# Mutating a minibinder against an FMN reductase-like protein

The surface this minibinder covers is mostly loops, with a few helical residues, on an NADPH-dependent FMN reductase-like domain-containing protein. Every structure and effect described here is computed, and none is measured.

Target: MKIVAFGASNSSTSINKALASYAANQIDGAEVKVLDLNDYQVPMFSEDTEKEIGQAEGAKAFLADLEQADAIIVSFAEHNGSYTAAYKNLFDWSTRIERNVFQEKPVVYLATSPGPGGAQTVLAAATGSAPYFGAKVKASLSVPSFYDNFDLEAGTFRNAEIEQQLKQAVGEISATAVIA

Starting binder, the initial lead: SLAFERLYQKLKARDPERARQLAEEADRNIGDEDFGPEAAELMDELVDVLDASGSDAEVAKLVLEIFRRIGRVHRR

Predicted complex (target, then binder):
């Protein structure tokens, strides 16, 4: 089973990338590819730029990597109550190629932040729009207070209850694969 | 980030309310913690002060300076 995972951020120290990577690696026997959004450089989206260059090469590469996956795990970073600019820009360019960005694949949506917010606002937006963009959301989970719940240095959870919730969420992908 | 994690854990042990406030400020604008090298240096400095059992005044000064770099708190 091929799993593609990423944090919806271009930060080199992204806690959402760390969480997405951890989550994907909880699936026994999975072949995991963790994406770095910095590998998919695209200009700022505008209709004028699209008329000039057509489809962005970074977005083609992003969609090609998503196409290789049997399931996708995304952890959303929240900037100012919304998506990060890096993710939203790549996503917008991607929809100009294929509106069903997630290609009717099973996904698990996560979100985390340092404080009690847990990036719940961007998680709700992503989950709410998911059917429109070809994402079959199997589970979603907000992990608030990241540094109380996850040890970034050790790469492991500090909180057994939230870790169990995470394992249950990603287990929805494995259960789907067994049924198929 | 590791800089934020080191600061958070040590500040929490000494002053959990300020640690809570620090985490809330990190949420308000950029929840994924890329604060840049200047903020990381201040965080490392505060870790050193906490490790040395520095004064409450010294801790409070550095906490406020970090808040200004990561949040919207006006200078005092």
């Amino acid at each position: 089973m091929k799993i593609v995972a990423f944090g919806a951020s271009n930060s080199s120290t992204s806690i959402n990338k760390a969480l997405a990577s951890y989550a994907a690696n909880q699936i026994d026997g999975a072949e995991v590819k963790v994406l770095d959004l910095n590998d998919y450089q695209v200009p700022m989206f505008s209709e004028d730029t699209e008329k000039e260059i057509g489809q962005a090469e970074g977005a083609k590469a992003f969609l090609a990597d998503l196409e290789q996956a049997d399931a996708i795990i995304v952890s959303f970073a929240e900037h100012n109550g919304s998506y990060t600019a890096a993710y939203k820009n790549l996503f917008d360019w991607s929809t100009r190629i294929e509106r069903n960005v997630f290609q009717e694949k099973p996904v698990v949506y996560l979100a985390t932040s340092p404080g009690p917010g847990g990036a719940q606002t961007v998680l709700a937006a992503a989950t709410g729009s998911a059917p429109y963009f070809g994402a079959k959301v199997k589970a979603s989970l907000s992990v608030p207070s990241f540094y109380d719940n996850f040890d970034l240095e050790a790469g492991t959870f500090r909180n057994a209850e939230i870790e169990q919730q995470l394992k249950q969420a990603v287990g929805e992908i494995s259960a789907t694969a067994v049924i198929a | 980030s590791l800089a934020f994690e080191r600061l958070y854990q040590k500040l929490k042990a000494r002053d959990p309310e300020r640690a809570r406030q620090l985490a809330e400020e990190a949420d308000r604008n950029i929840g994924d913690e890329d604060f840049g090298p200047e903020a990381a240096e201040l965080m490392d400095e505060l870790v050193d002060v906490l490790d040395a059992s520095g004064s409450d005044a010294e801790v409070a000064k550095l906490v406020l300076e970090i808040f200004r770099r990561i949040g919207r708190v006006h200078r005092r």

## L2D/A26K/D32T

Binder L2 (helix 1) touches target L152 and E153, A26 (helix 2) meets target P114, and loop residue D32 hydrogen-bonds to target S9, S14, I15 and N16. What happens when all three change?

The mutations are predicted to impair binding, leaving no reliable placement. Threonine may be a poor substitute for D32's carboxylate, though the new charges could also matter.

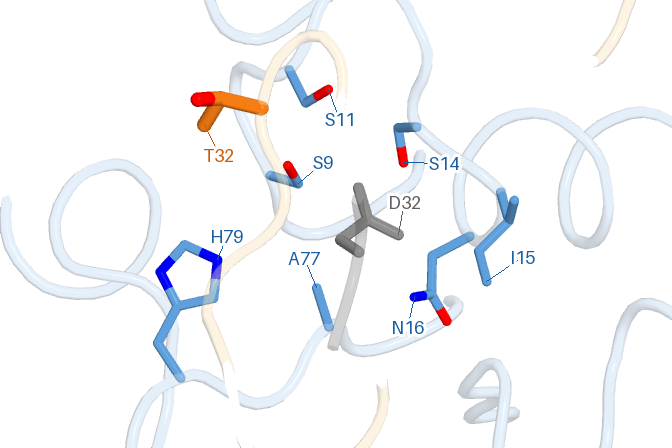
D32T overlaid on the earlier design near target S9, S14 and N16, with old side chains gray, new ones orange and target residues blue. Throughout, dashed lines are the polar contacts of just the one model drawn; the discussion ignores those that don't recur across predictions.

## K12E/R28L/G31F

Binder K12 (helix 1) forms a salt bridge with target D148, R28 grazes target N80, and loop residue G31 bonds backbone to backbone with target E78. How do these replacements fare?

They are predicted to destabilize the complex greatly. The arrangement is uncertain, but E12 could repel D148, and phenylalanine could crowd the loop.

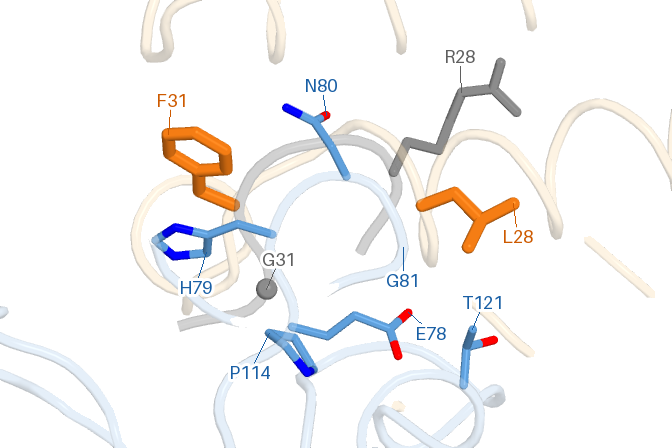
G31F and R28L near target E78, H79 and N80.

## E24L/A26L/E33Q

In helix 2, E24 and A26 touch target P116 and P114, while loop residue E33 contacts target T13, P114 and Y147. What do two leucines and an amide do?

Predicted binding is essentially unchanged, so the lead stays. Both leucines keep the proline contacts, while Q33 only brushes target S11, suggesting that E33's contacts are dispensable.

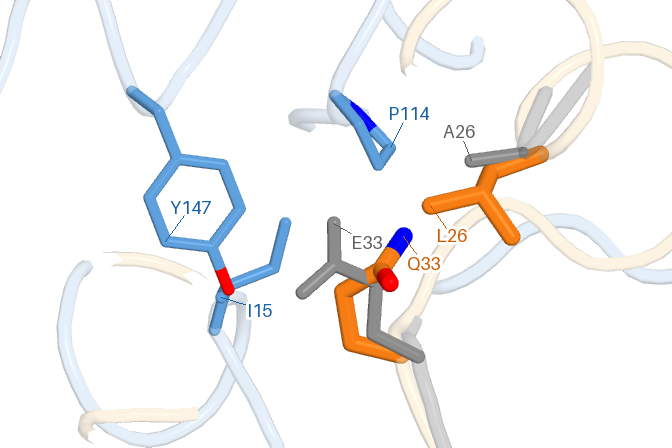
E33Q and A26L near target P114 and Y147.

## A23T/D27V/G31L

In helix 2, A23 skims target P114 and G115, and D27 hydrogen-bonds to target S113 and the G115 and G117 backbone. G31 bonds to target E78. Do branched side chains suit these sites?

The modelled interface deteriorates sharply, with no dependable binding mode. Valine's inability to hydrogen-bond through its side chain is one plausible cause.

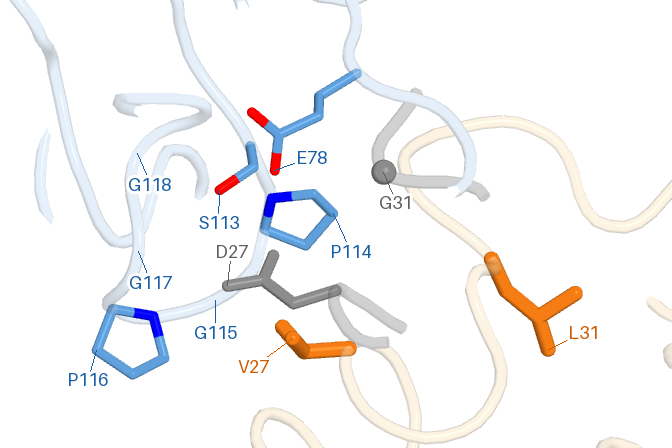
D27V and G31L near target E78 and S113 through G118.

## L2V/E5Y/A23G

E5 (helix 1) touches target Y147, bonds to the L152 and E153 backbone and pairs with target R158. L2 lies alongside, and A23 skims target P114. What follows from changing them?

The set is expected to hurt badly, and the binder's position becomes unclear. Tyrosine forfeits the salt bridge, and glycine may loosen helix 2.

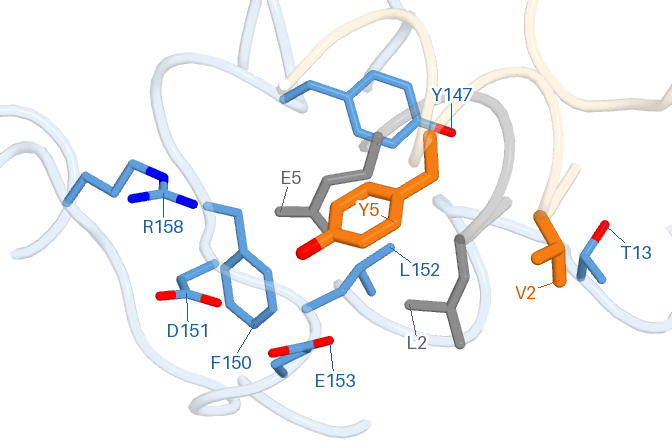
E5Y and L2V near target Y147, L152 and R158.

## K12E/A23L/D27K

K12 pairs with target D148, while A23 and D27 face the target's P114 loop. What do two charge reversals and a leucine bring?

They are predicted to diminish binding severely, and no convincing complex emerges. Lysine probably suits the backbone NH groups around D27 poorly, and E12 may add repulsion.

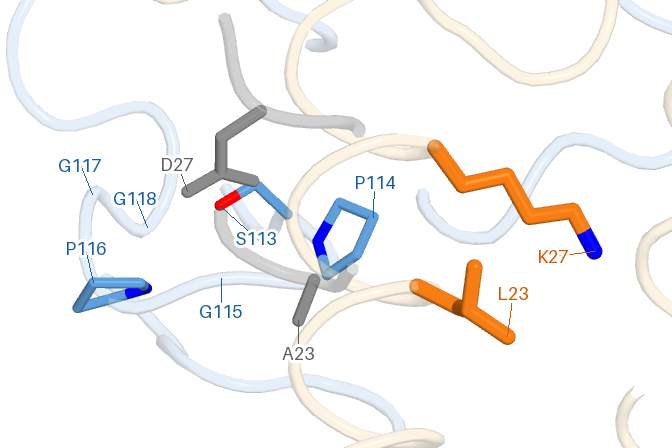
D27K and A23L overlaid on the earlier design near target S113 through G118.

## E5D/S53G/R69E

E5 pairs with target R158 but also lies near acidic target D151. S53 (loop) and R69 (helix 4) have no lasting target contact. How does this combination compare?

It is predicted to stabilize the complex and becomes the current lead. D5 keeps the salt bridge and L152 backbone bond, and Q9 now touches target R158, although bonds to target E153, E78 and N80 disappear. The shorter acid may fit better, but the distant mutations could contribute.

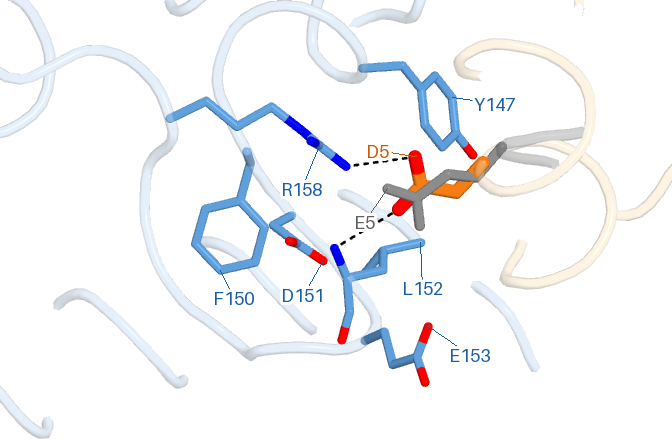
E5D near target Y147, L152 and R158.

## S1G/G31E/D32P

S1 touches target T13 and bonds through its backbone to target Y147. G31 grazes target P114, and D32 bonds to target N16. What comes of remodelling the terminus and loop?

The modelled interface deteriorates as the binder shifts. G1 keeps only the backbone bond, E31 meets target S11 and S14, and P32 just brushes Y147. The new contacts apparently fail to replace the old ones.

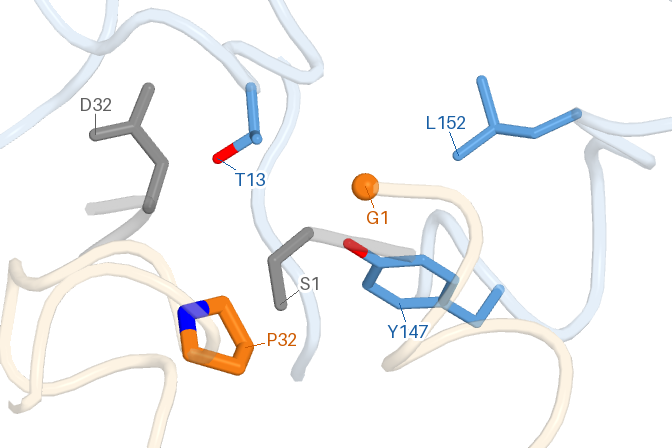
D32P and S1G near target T13 and Y147, with the old binder overlaid on the new placement.

## D5A/E24Q/D34P

D5 pairs with target R158, E24 touches target P116, and loop residue D34 bonds through its backbone to target S11. What does removing three acids do?

It is expected to hurt. A5 still touches target Y147 and L152 but loses its polar bonds, Q24 scarcely reaches P116, and P34 disengages. These losses seem to outweigh new contacts, including a salt bridge from binder R6 to target E153.

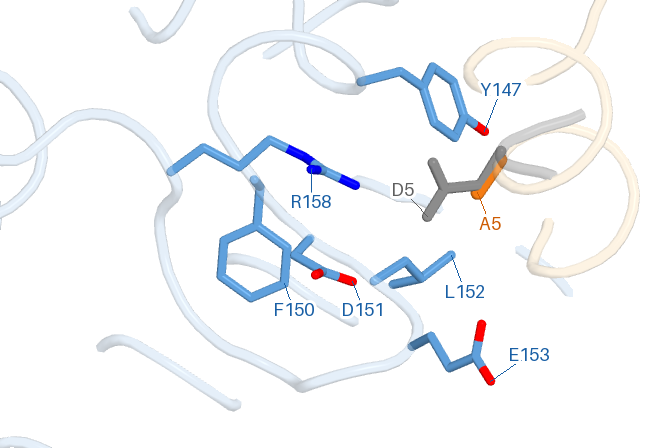
D5A near target Y147, L152 and R158.

## D5W/A26S/D32L

D5 pairs with target R158, A26 touches target P114, and D32 bonds to target N16. How does the complex respond?

Binding is predicted to diminish greatly, with no trustworthy placement. Hydrophobic bulk probably cannot replace either aspartate's polar bonds.

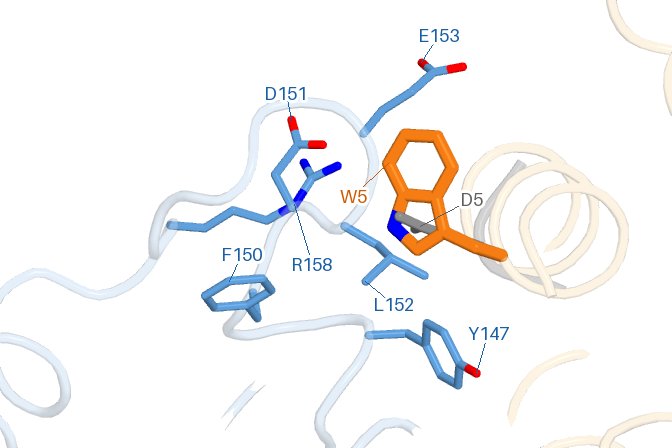
D5W near target Y147, L152 and R158.

## S1R/L2I/D27N

S1 contacts target T13 and Y147, L2 touches target L152 and E153, and D27 bonds to the target's S113 loop. What is the effect here?

The mutations are predicted to impair binding severely, leaving the complex ill-defined. Asparagine has aspartate's shape without its charge, so the charge may matter, though R1 could also interfere.

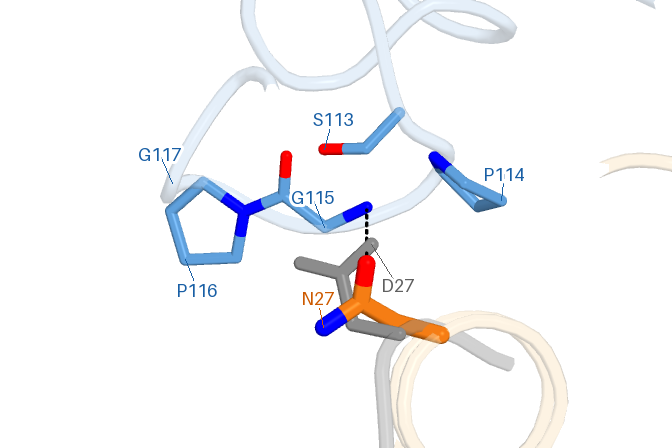
D27N near target S113 through G117.

## Q9S/K12R/G31E

Q9 (helix 1) bonds to the target Y147 backbone and touches target R158. K12 pairs with target D148, and G31 grazes target P114. How do the substitutes perform?

They are predicted to destabilize the complex strongly. S9 loses contact, and R12 keeps the salt bridge but approaches R158. E31 makes a backbone bond to target E78 while sitting near its negative charge. Lost contacts and repulsion may both contribute.

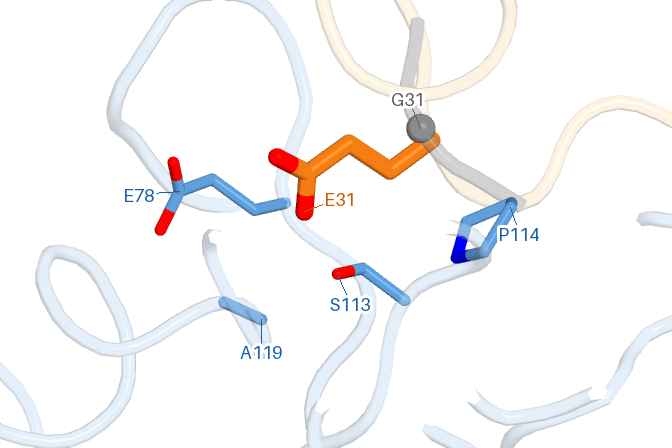
G31E near target E78, S113 and P114.

## L2I/F35P/K61R

L2 touches target L152 and E153, whereas F35 (loop) and K61 (helix 4) make no persistent target contact. What do these mutations yield?

The modelled interface improves, and this becomes the current lead. I2 only skims its neighbors, and S1 and D5 lose some packing, but R6 pairs with E153 and D34 touches target T13. P35 and R61 stay off the target. Proline may stiffen the binder's loop, though no mutation is tested alone.

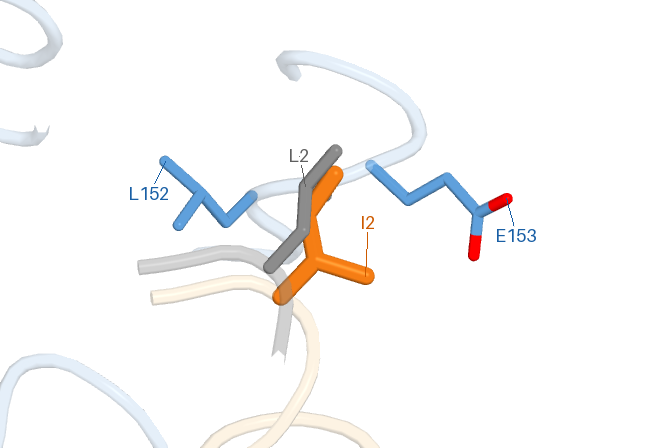
L2I near target L152 and E153.

## Y8F/D27H/D34K

Y8 (helix 1) rests against target Y147 and hydrogen-bonds to target D148. D27 bonds to the target's S113 loop, and D34 touches target T13. What happens with these replaced?

The set is expected to hurt considerably, and no reliable arrangement results. Phenylalanine lacks the bonding hydroxyl, and histidine may fit the loop poorly.

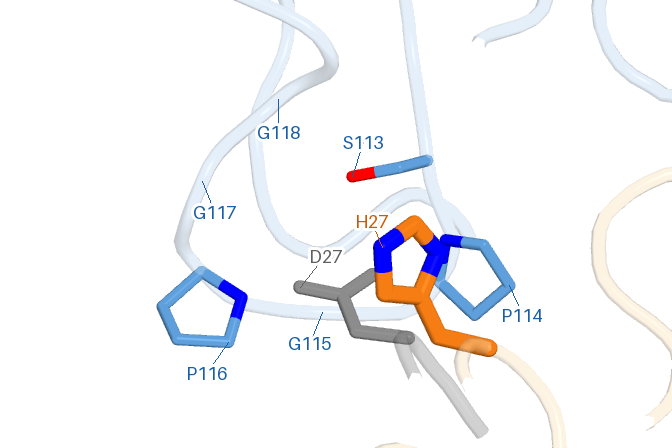
D27H near target S113 through G118.

## F4M/A26V/D34P

F4 (helix 1), A26 and D34 touch target Y147, P114 and T13, respectively. How do these nonpolar replacements fare?

They are predicted to diminish binding sharply. M4 and V26 keep their contacts, but P34 only grazes the target, and bonds from binder R6, Y8 and D32 to target E153, D148 and S11 vanish. Proline here may distort the loop, though the contacts do not single it out.

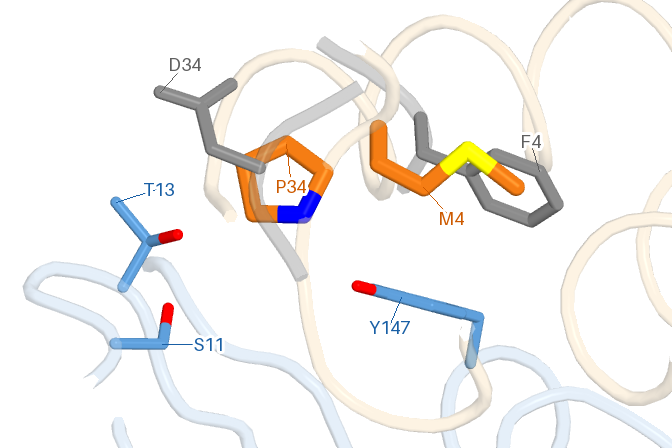
D34P and F4M near target S11, T13 and Y147.

## D5A/G31D/D32L

D5 pairs with target R158, and G31 skims target I15 and P114. In the current lead, D32 bonds to target S9, S11, S14, I15 and N16. Can the loop's acid move one position?

The modelled interface deteriorates greatly. Neither D31 nor L32 holds the target, and A5 retains only its contact with target Y147. Minor gains elsewhere apparently cannot offset losing both polar anchors.

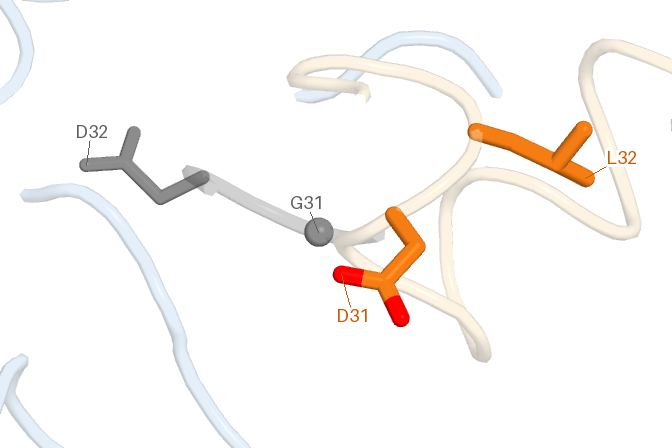
D32L and G31D, with the old binder overlaid on the new placement.

## F4L/D27A/H74F

F4 touches target Y147, D27 bonds to target S113, G115 and G117, and H74 (helix 4) has no stable target contact. What results?

The mutations are predicted to impair binding heavily. L4 still meets Y147 and F74 stays clear, but A27 merely touches target P114, and E24, D32 and D34 also shed contacts. The missing D27 hydrogen bonds are the likeliest cause.

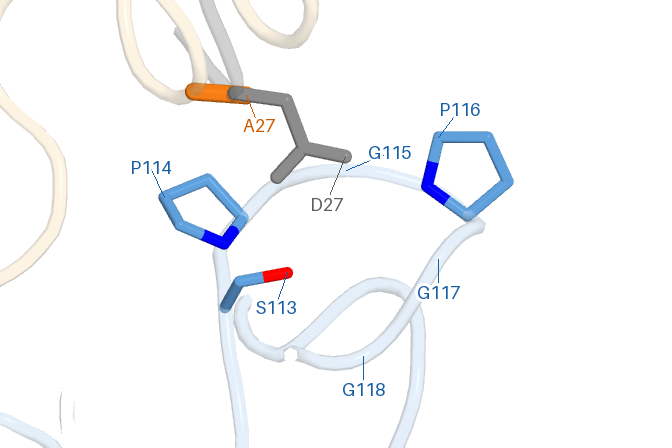
D27A near target S113 through G118.

## What this target wants

The best design carries L2I/E5D/F35P/S53G/K61R/R69E. It has a confidently modelled interface and is predicted to bind far better than the start.

Final binder: SIAFDRLYQKLKARDPERARQLAEEADRNIGDEDPGPEAAELMDELVDVLDAGGSDAEVARLVLEIFREIGRVHRR

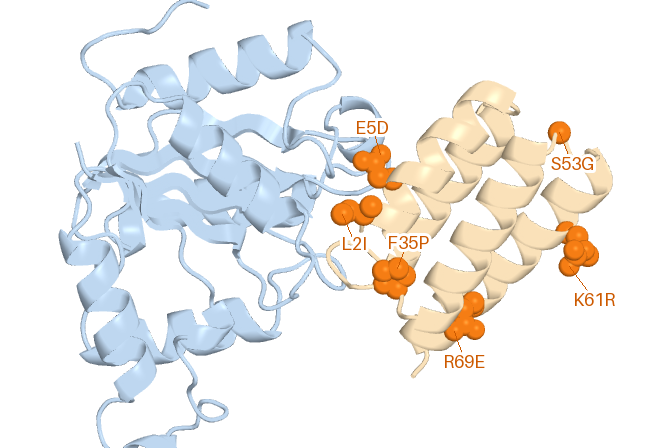
The final complex, with the target pale blue, the binder pale orange and mutated side chains as orange spheres.

The predictions favor aspartate at binder position 27, bonding to target S113, G115 and G117, and at 32, bonding to the target's S9 to N16 stretch. They also favor an acid at 5, facing target R158. Around target Y147 and D148, they support keeping aromatic F4 and Y8, polar Q9 and positive K12, with R6 reaching target E153. Positions 24, 26 and 33 appear more tolerant.

The changes to avoid are replacing those three acids, reversing the charge at 12, enlarging G31 and putting proline at 34. Each appeared only in designs predicted to bind worse, although always alongside other mutations, so their individual effects remain inferred.